Scientist: The target is the HARP domain of Drosophila melanogaster SWI/SNF-related matrix-associated actin-dependent regulator of chromatin subfamily A-like protein 1: PVAVLLGNSITCNLYLISTHRFAAQTSGYHEQLVTVFKNMPTKCYDGQTRIWSFDLSDYQSLKTHAADLKPYVHMNGIP

The starting binder is an antibody Fv: VH: QVQLVQSGAEVKKPGASVKVSCKASGYTFTDYDMNWVRQATGQGLEWMGWMDPDNGSTGYAQKFQGRVTMTRNTSISTAYMELSSLRSEDTAVYYCARSEIIGGLLIPHAMGVWGQGTTVTVSS VL: QSVLTQPPSVSAAPGQKVTISCSGSSSNIGSNSVYWYQQLPGTAPKLLIYSNNKRASGIPDRFSGSKSGTSATLGITGLQTGDEADYYCGTGDDNLYLEFVFGGGTKLTVL

This is the structural model for those sequences.
Amino acid sequence: PVAVLLGNSITCNLYLISTHRFAAQTSGYHEQLVTVFKNMPTKCYDGQTRIWSFDLSDYQSLKTHAADLKPYVHMNGIP
Amino acid sequence: QVQLVQSGAEVKKPGASVKVSCKASGYTFTDYDMNWVRQATGQGLEWMGWMDPDNGSTGYAQKFQGRVTMTRNTSISTAYMELSSLRSEDTAVYYCARSEIIGGLLIPHAMGVWGQGTTVTVSS
Amino acid sequence: QSVLTQPPSVSAAPGQKVTISCSGSSSNIGSNSVYWYQQLPGTAPKLLIYSNNKRASGIPDRFSGSKSGTSATLGITGLQTGDEADYYCGTGDDNLYLEFVFGGGTKLTVL
């Protein structure tokens, strides 16, 4: 049997929006992921587009804290 | 000593707007998200959205998107919730509630400090 | 109608134990943290449990939370008459983009 998670999973694709900032594109909502975002010092949220963005200084911290959210969140870093 | 004190009861007609205030004291207002939750008489709790007082960002429950606006005035540590195009089913007690920081971590849905509630009655 | 289903009422005698259930789905309880709130008559809600099973500050250890699969449970032991209240579970839902939703509530009567 597969050690399949109970519950749903979403994707989170990180991408550059400028020389110093990146954004997160998500396929849905996930509370623990939003909690990671809200605890980043450079967070910015646009409620109309539902897009979170951050300064690159938060990139490694965001990825580190989000790693524990597998397999509920499948994070793809900046290409 | 942490406290949220809300504005007084309101009576409104259908189609009007209401703006409820929530004054914070005893803590650094801009460090914590503020939530709004309502409860119709004899009914359950309904989460309306959050607002970050530091930068004004908001996230609204889809049901209220387009009718609700959550704002703040940081100089007086006060959060506001405005609901427009009121209907009789908007008759409820409206609460502000602060998200907690626990172990240095903001936990958005851990609403540990609540205002006393503001009754809004919408009647013709 | 909430996506989280709670029994409308439960009752038990003082000193006894009661459990209050909260049923959902894989996209809500299965994927997100569950919270529990107590609302005493005529008062604002009070946070009891956050992050599935952690007690809020000042909440005695006779209150406990757990979840398994798509269901969550609030347990209360050593029931006191002061525990008569409405109890609400809450969580988010990933697929419906519900950042937070409360269950319908359960009225606890201590007989």

Where does it sit?

Colleague: VH faces the target's helical Lys38 and Asn39 and its strand residues Tyr45 and Trp52. VL covers the target loops around Asn8 and Tyr29, plus helical Glu31. Numbering runs sequentially along each chain, without an antibody scheme. All structures and changes in binding here are predicted, not measured.

Scientist: VH Trp50, in CDR-H2, rests against target Lys38, Tyr45 and Trp52. Is it correct to say that W50I outperforms the start, our initial reference?

Colleague: No, it is predicted to underperform by a wide margin. The model cannot place this design reliably, so its contacts are unknown. Isoleucine may be unable to replace what the broad ring supplies.

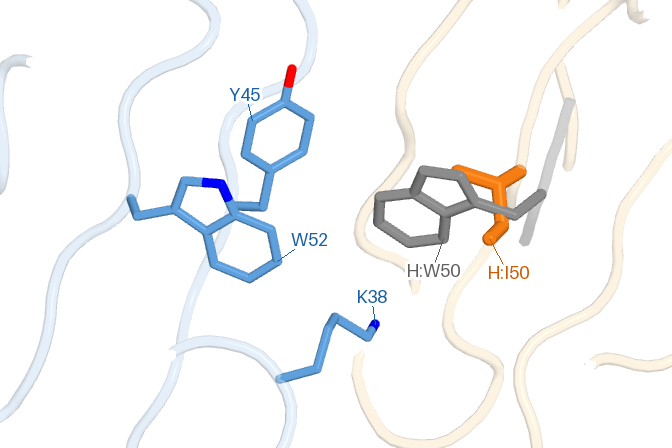
VH W50I, with the old side chain gray, the new one orange, and target Lys38, Tyr45 and Trp52 blue. In every panel, a dashed line is a polar contact in that particular model; some don't hold up in repeat predictions, and the text doesn't count them.

Scientist: VL Asn95, in CDR-L3, hydrogen-bonds to target Asn8. Does N95H bring about stronger binding?

Colleague: No, predicted binding about matches the reference. Histidine keeps the bond and also leans on that asparagine, so it probably does much the same job.

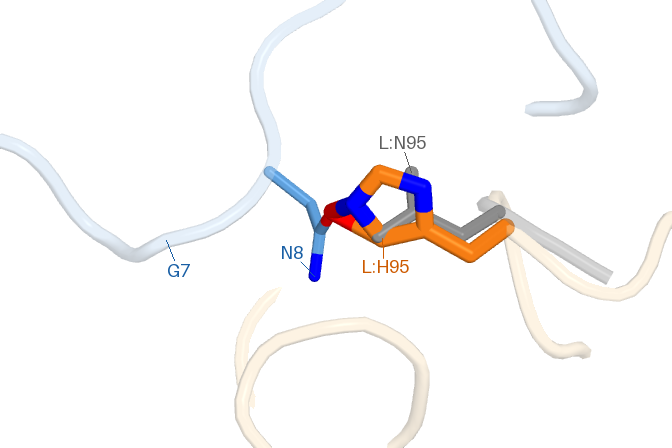
VL N95H beside target Gly7 and Asn8.

Scientist: VL Asn32, in CDR-L1, lies against target Glu31 and hydrogen-bonds to its backbone. What is the net effect of N32K?

Colleague: A large predicted loss. Lysine settles against target Tyr29 without the backbone bond, and VL Ser31 and Asn95 lose their bonds to target Asn8. The position seems to need a backbone partner more than a positive charge, despite the nearby glutamate.

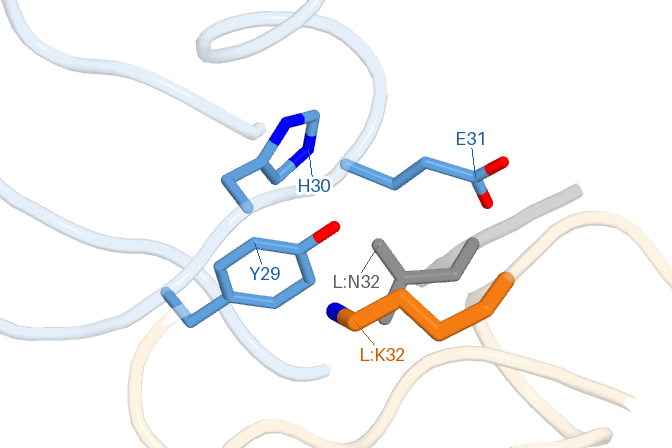
VL N32K with target Tyr29, His30 and Glu31.

Scientist: In CDR-L3, VL Gly92 has no consistent contact, VL Asp94 touches target Tyr29 and hydrogen-bonds to target His30, and VL Leu98 grazes that tyrosine. Say we engineer in G92A+D94I+L98E. Gain, loss, or no real change?

Colleague: A predicted gain, and this becomes the reference. VL Ala92 and Glu98 both meet target Tyr29, and the glutamate hydrogen-bonds to target Tyr45. VL Ile94 nestles against target Asn8 and Ile10 and pairs backbone to backbone with Tyr29. Added nonpolar contact and new hydrogen bonds could both help, but no substitution can be credited alone.

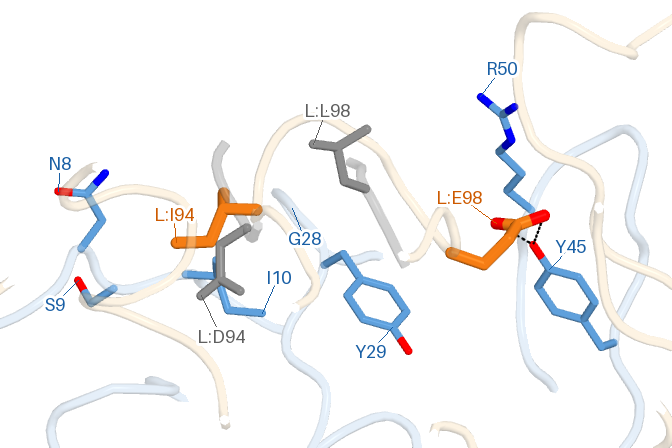
VL D94I+L98E among target Asn8, Ile10, Tyr29 and Tyr45.

Scientist: VL Tyr97, in the same loop, leans on target Arg50. So if I introduce Y97I, does binding go down?

Colleague: No, it is expected to hold steady. Isoleucine hardly reaches the arginine, which gains a hydrogen bond to the VH Tyr60 backbone. The ring appears dispensable in this design.

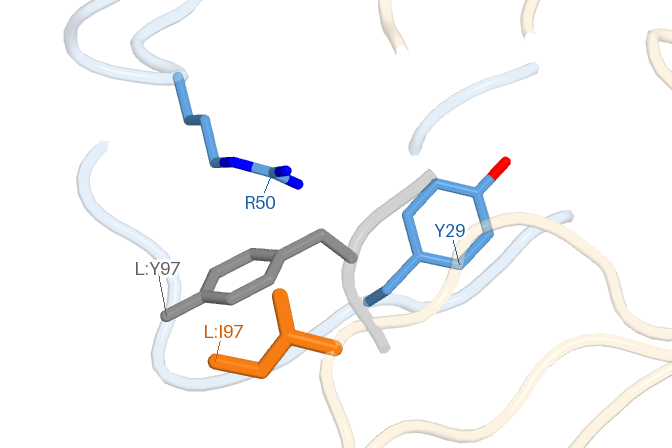
VL Y97I near target Tyr29 and Arg50.

Scientist: Back to VH Trp50, against target Lys38, Tyr45 and Trp52. Would W50Q outperform the reference?

Colleague: No, it slightly underperforms in the prediction. Glutamine gives up the ring's packing but hydrogen-bonds to target Lys38. That bond, impossible for an isoleucine side chain, may soften the loss, though the two substitutions sit in different backgrounds.

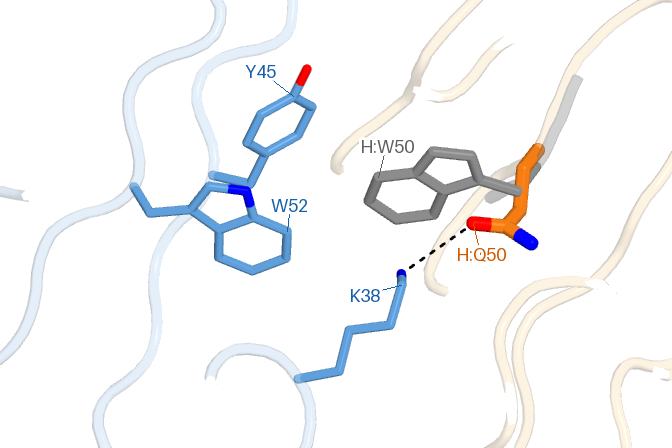
VH W50Q facing target Lys38, Tyr45 and Trp52.

Scientist: VL Asn32 still hydrogen-bonds to the backbone of target Glu31. Does N32Q give stronger binding?

Colleague: Yes, stronger binding is predicted, and N32Q joins the reference. Glutamine bonds to the backbones of both target Tyr29 and Glu31. Its extra methylene probably lets the amide bridge them, whereas lysine offers length without an amide.

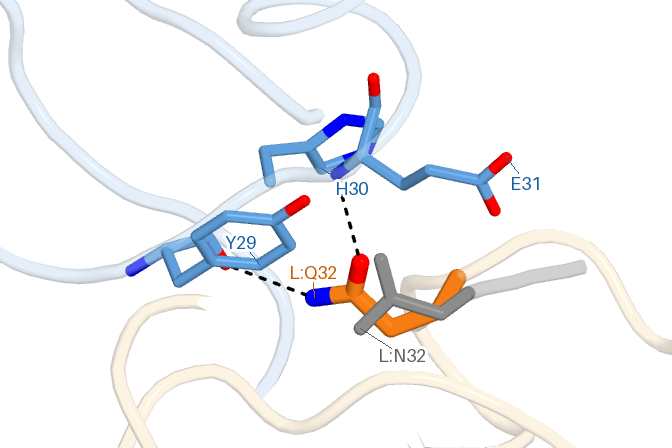
VL N32Q with target Tyr29, His30 and Glu31.

Scientist: VH Asp52, in CDR-H2, only brushes target Lys43. What is the net effect of D52Y?

Colleague: A slight computed loss. Tyrosine lies along the lysine, while some VL contacts with target Asn8 and Tyr29 disappear. Removing a negative charge near lysine may cost more than the ring returns.

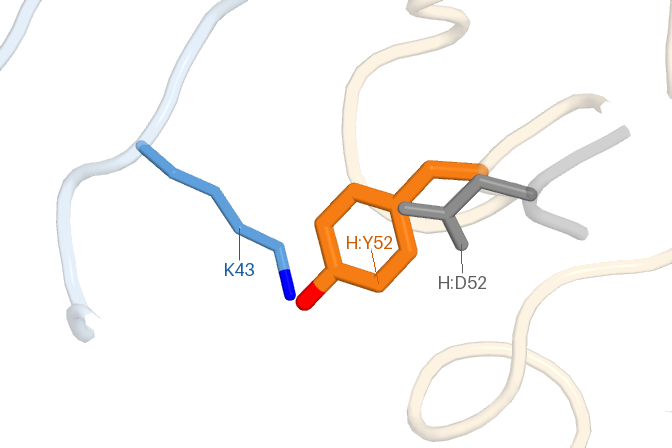
VH D52Y beside target Lys43.

Scientist: VH Pro108, in CDR-H3, sits against target Thr35 and Lys38. VL Tyr35 touches and hydrogen-bonds to target Glu31, while VL Ile94 meets target Asn8, Ile10 and the Tyr29 backbone. Say we make VH P108L + VL Y35I + VL I94L. Gain, loss, or neither?

Colleague: A large predicted loss. VH Leu108 spreads over target Glu31, Val34, Thr35 and Lys38, but VL Ile35 scarcely reaches the glutamate and loses the hydrogen bond. VL Leu94 keeps its backbone bond while shifting to target Gly28. The missing bond, the shifted packing or the loss of proline's rigidity could each contribute.

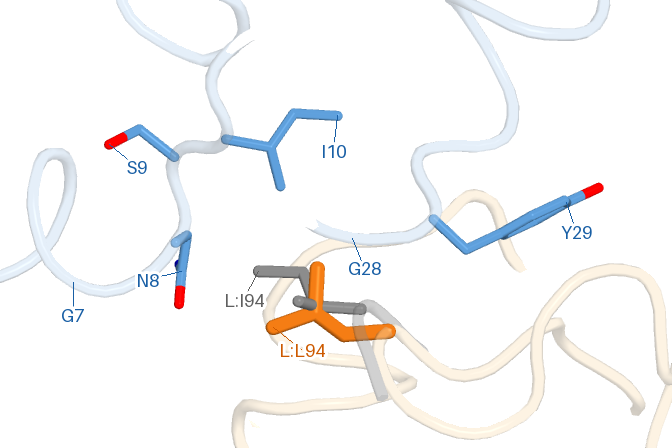
VL I94L among target Asn8, Ile10, Gly28 and Tyr29.

Scientist: VL Ser26, in CDR-L1, skims target Gly7 and Asn8. What does S26Q do to the strength of the complex?

Colleague: Nothing notable is predicted. Glutamine stays just as loosely engaged, which suggests a peripheral position.

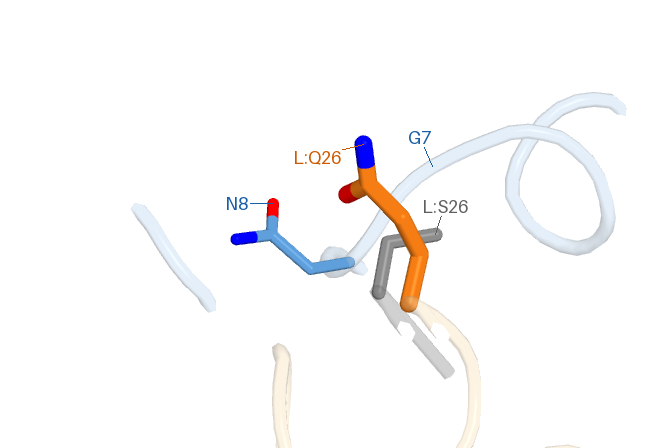
VL S26Q near target Gly7 and Asn8.

Scientist: VL Ile94 contacts target Asn8 and Ile10 and pairs with the Tyr29 backbone. If I introduce I94Y, does binding drop?

Colleague: No, modelled binding holds steady. Tyrosine retains those contacts, reaches target Gly28 and hydrogen-bonds to the backbone of target Ser27. Losses elsewhere, including the bond from VL Gly30 to target Asn8, may offset the additions.

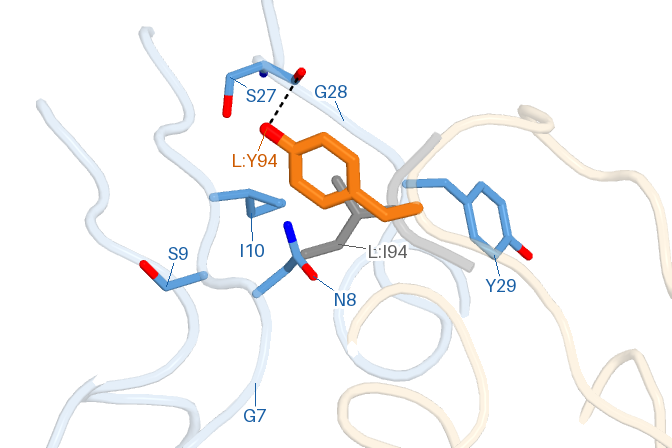
VL I94Y with target Asn8, Ile10, Ser27, Gly28 and Tyr29.

Scientist: VL Gly30, in CDR-L1, makes that bond to target Asn8 through its backbone. Is it fair to say G30V outperforms the reference?

Colleague: No, predicted performance is on par. Valine replaces the bond with packing against the same asparagine, apparently an even trade.

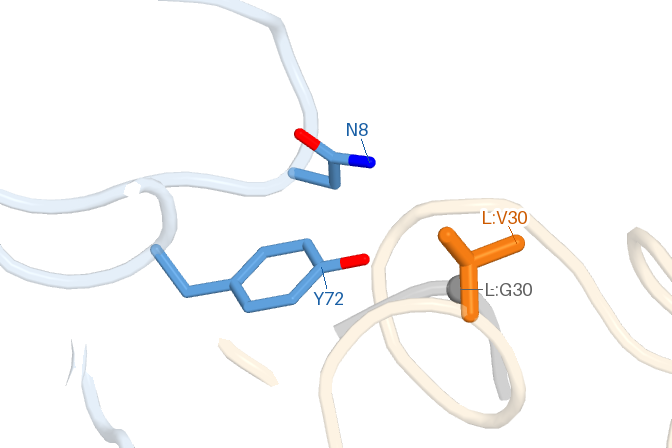
VL G30V beside target Asn8 and Tyr72.

Scientist: VL Tyr35, also in CDR-L1, rests on target Glu31 and hydrogen-bonds to it. Does Y35W bring about stronger binding?

Colleague: No, computed binding roughly matches the reference. Tryptophan preserves both interactions, probably because it too combines an aromatic surface with a hydrogen-bond donor.

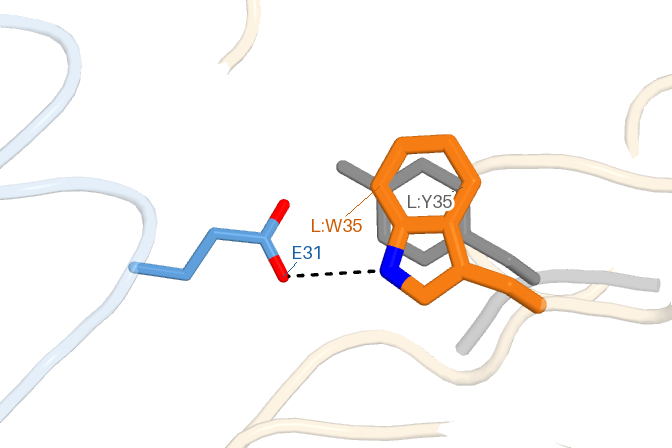
VL Y35W facing target Glu31.

Scientist: VH Ser57, in CDR-H2, has only a glancing contact with target Tyr45 in the current reference. What is the net effect of S57D?

Colleague: A predicted net gain, so S57D enters the reference. Aspartate sits against that tyrosine and hydrogen-bonds to its backbone, as serine does in the starting design. Nearby, VH Trp50 regains target Trp52, and VH Asp52 forms a salt bridge with target Lys43. Better seating of CDR-H2 may outweigh VL Glu98 losing its contacts with target Tyr29 and Arg50.

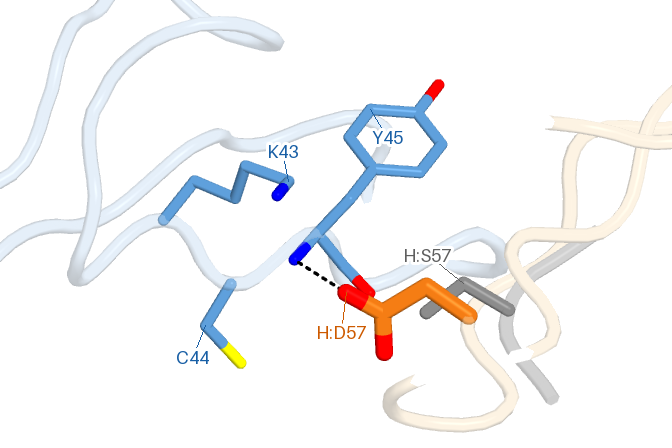
VH S57D alongside target Lys43, Cys44 and Tyr45.

Scientist: VL Ser26 remains at the fringe of target Gly7 and Asn8. Say we put in S26Y. Gain, loss, or no real change?

Colleague: No real change is predicted. The ring reaches target Leu6, but this edge contact seems to add little.

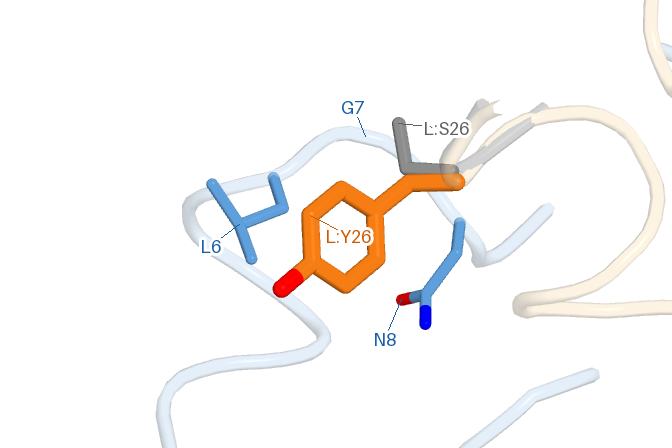
VL S26Y near target Leu6, Gly7 and Asn8.

Scientist: VH His109, in CDR-H3, touches target Tyr29 and Glu31. VL Ser31 meets target Asn8 and bonds through its backbone to target His30. VL Glu98 lies against target Tyr45 and hydrogen-bonds to it. What does VH H109G + VL S31T + VL E98I do to the complex?

Colleague: It is predicted to weaken it. VH Gly109 offers only a backbone bond to target Glu31, VL Thr31 keeps serine's contacts, and VL Ile98 finds no lasting partner. Losing the histidine and glutamate interactions is a plausible cause, though their effects cannot be separated.

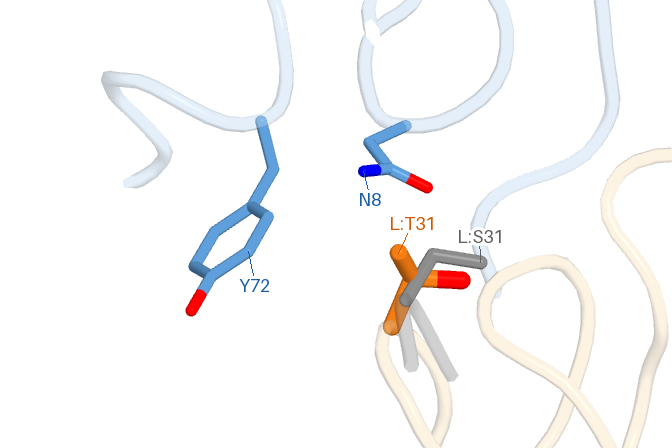
VL S31T with target Asn8 and Tyr72.

Scientist: VH Asn55, in CDR-H2, grazes target Lys43, VH Pro108 rests on target Thr35 and Lys38, and the VL Gly30 backbone bonds to target Asn8. If I introduce VH N55Y + VH P108R + VL G30T, does binding go down?

Colleague: Yes, predicted binding drops sharply. VH Tyr55 remains marginal, and VL Thr30 leans on target Asn8. VH Arg108 puts a positive charge beside target Lys38, and VH Trp50 loses its packing with that lysine and target Trp52. Repulsion is a reasonable suspect, but this design does not isolate it.

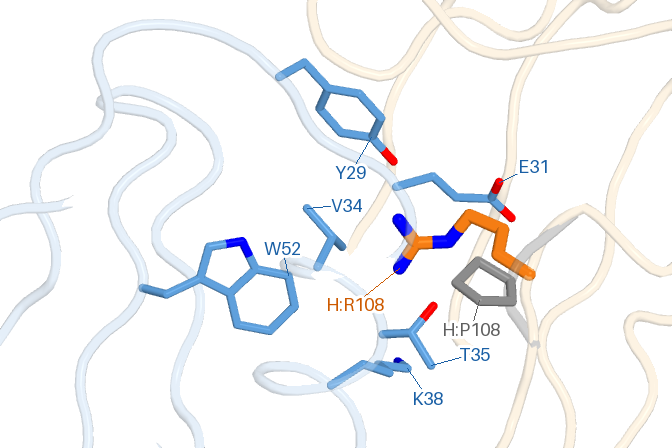
VH P108R among target Glu31, Val34, Thr35, Lys38 and Trp52.

Scientist: VH Asp57 touches target Tyr45 and hydrogen-bonds to its backbone. Is it correct that D57M outperforms the reference?

Colleague: No, it is predicted to underperform slightly. Methionine stretches along target Lys43, Cys44 and Tyr45 but lacks the hydrogen bond. Broader contact apparently does not quite replace a well-placed polar group.

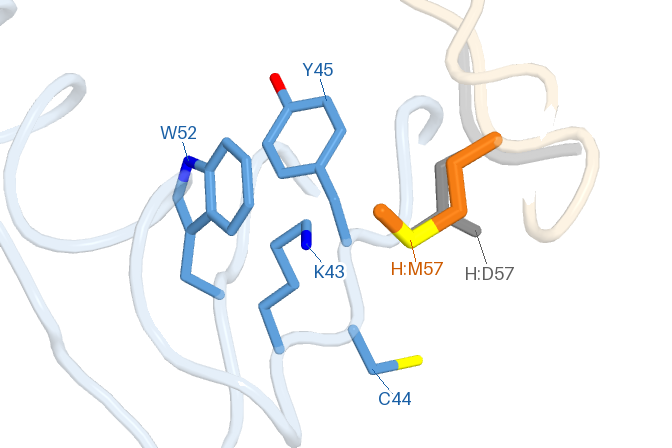
VH D57M alongside target Lys43, Cys44, Tyr45 and Trp52.

Scientist: Which design comes out best overall?

Colleague: The one carrying VH S57D and VL N32Q+G92A+D94I+L98E, which is predicted to bind far better than the start, with a confidently modelled interface: VH: QVQLVQSGAEVKKPGASVKVSCKASGYTFTDYDMNWVRQATGQGLEWMGWMDPDNGDTGYAQKFQGRVTMTRNTSISTAYMELSSLRSEDTAVYYCARSEIIGGLLIPHAMGVWGQGTTVTVSS VL: QSVLTQPPSVSAAPGQKVTISCSGSSSNIGSQSVYWYQQLPGTAPKLLIYSNNKRASGIPDRFSGSKSGTSATLGITGLQTGDEADYYCGTADINLYEEFVFGGGTKLTVL

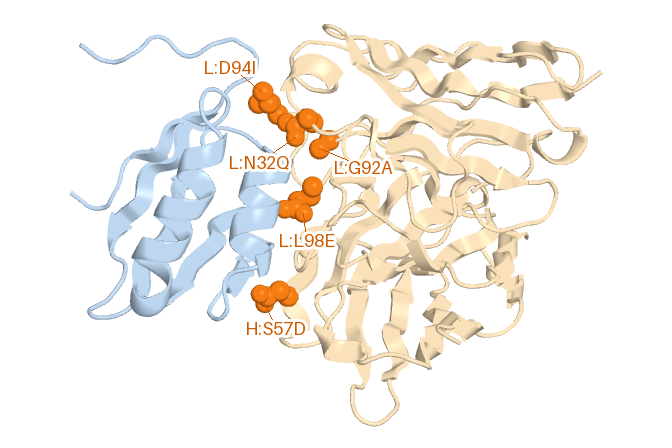
The whole final complex, with the target pale blue, the binder pale orange and side chains that differ from the start as orange spheres.

Scientist: So what does this target want from a binder?

Colleague: On VH, the predictions favor a broad aromatic side chain, Trp50, against target Lys38, Tyr45 and Trp52, with acidic residues around it. VH Asp33 and Asp52 pair with target Lys38 and Lys43, respectively, and VH Asp57 bonds to the backbone of target Tyr45.

On VL, they favor the long amide of Gln32 for the target backbone at Tyr29 and Glu31. An aromatic donor at VL 35, tyrosine or tryptophan, suits that glutamate. VL Ala92, Ile94 and Glu98 are favored as a set, covering target Asn8, Ile10, Tyr29 and Tyr45, and tyrosine serves about equally at VL 94. The single substitutions at VL 26, 30, 95 and 97 make little predicted difference.

The predictions argue most clearly against isoleucine at VH 50 and lysine at VL 32, and mildly against trading VH Asp52 or Asp57 for larger, uncharged side chains. Keeping VH Pro108 and His109 and avoiding positive charge beside target Lys38 also look prudent, although that evidence comes only from combined substitutions.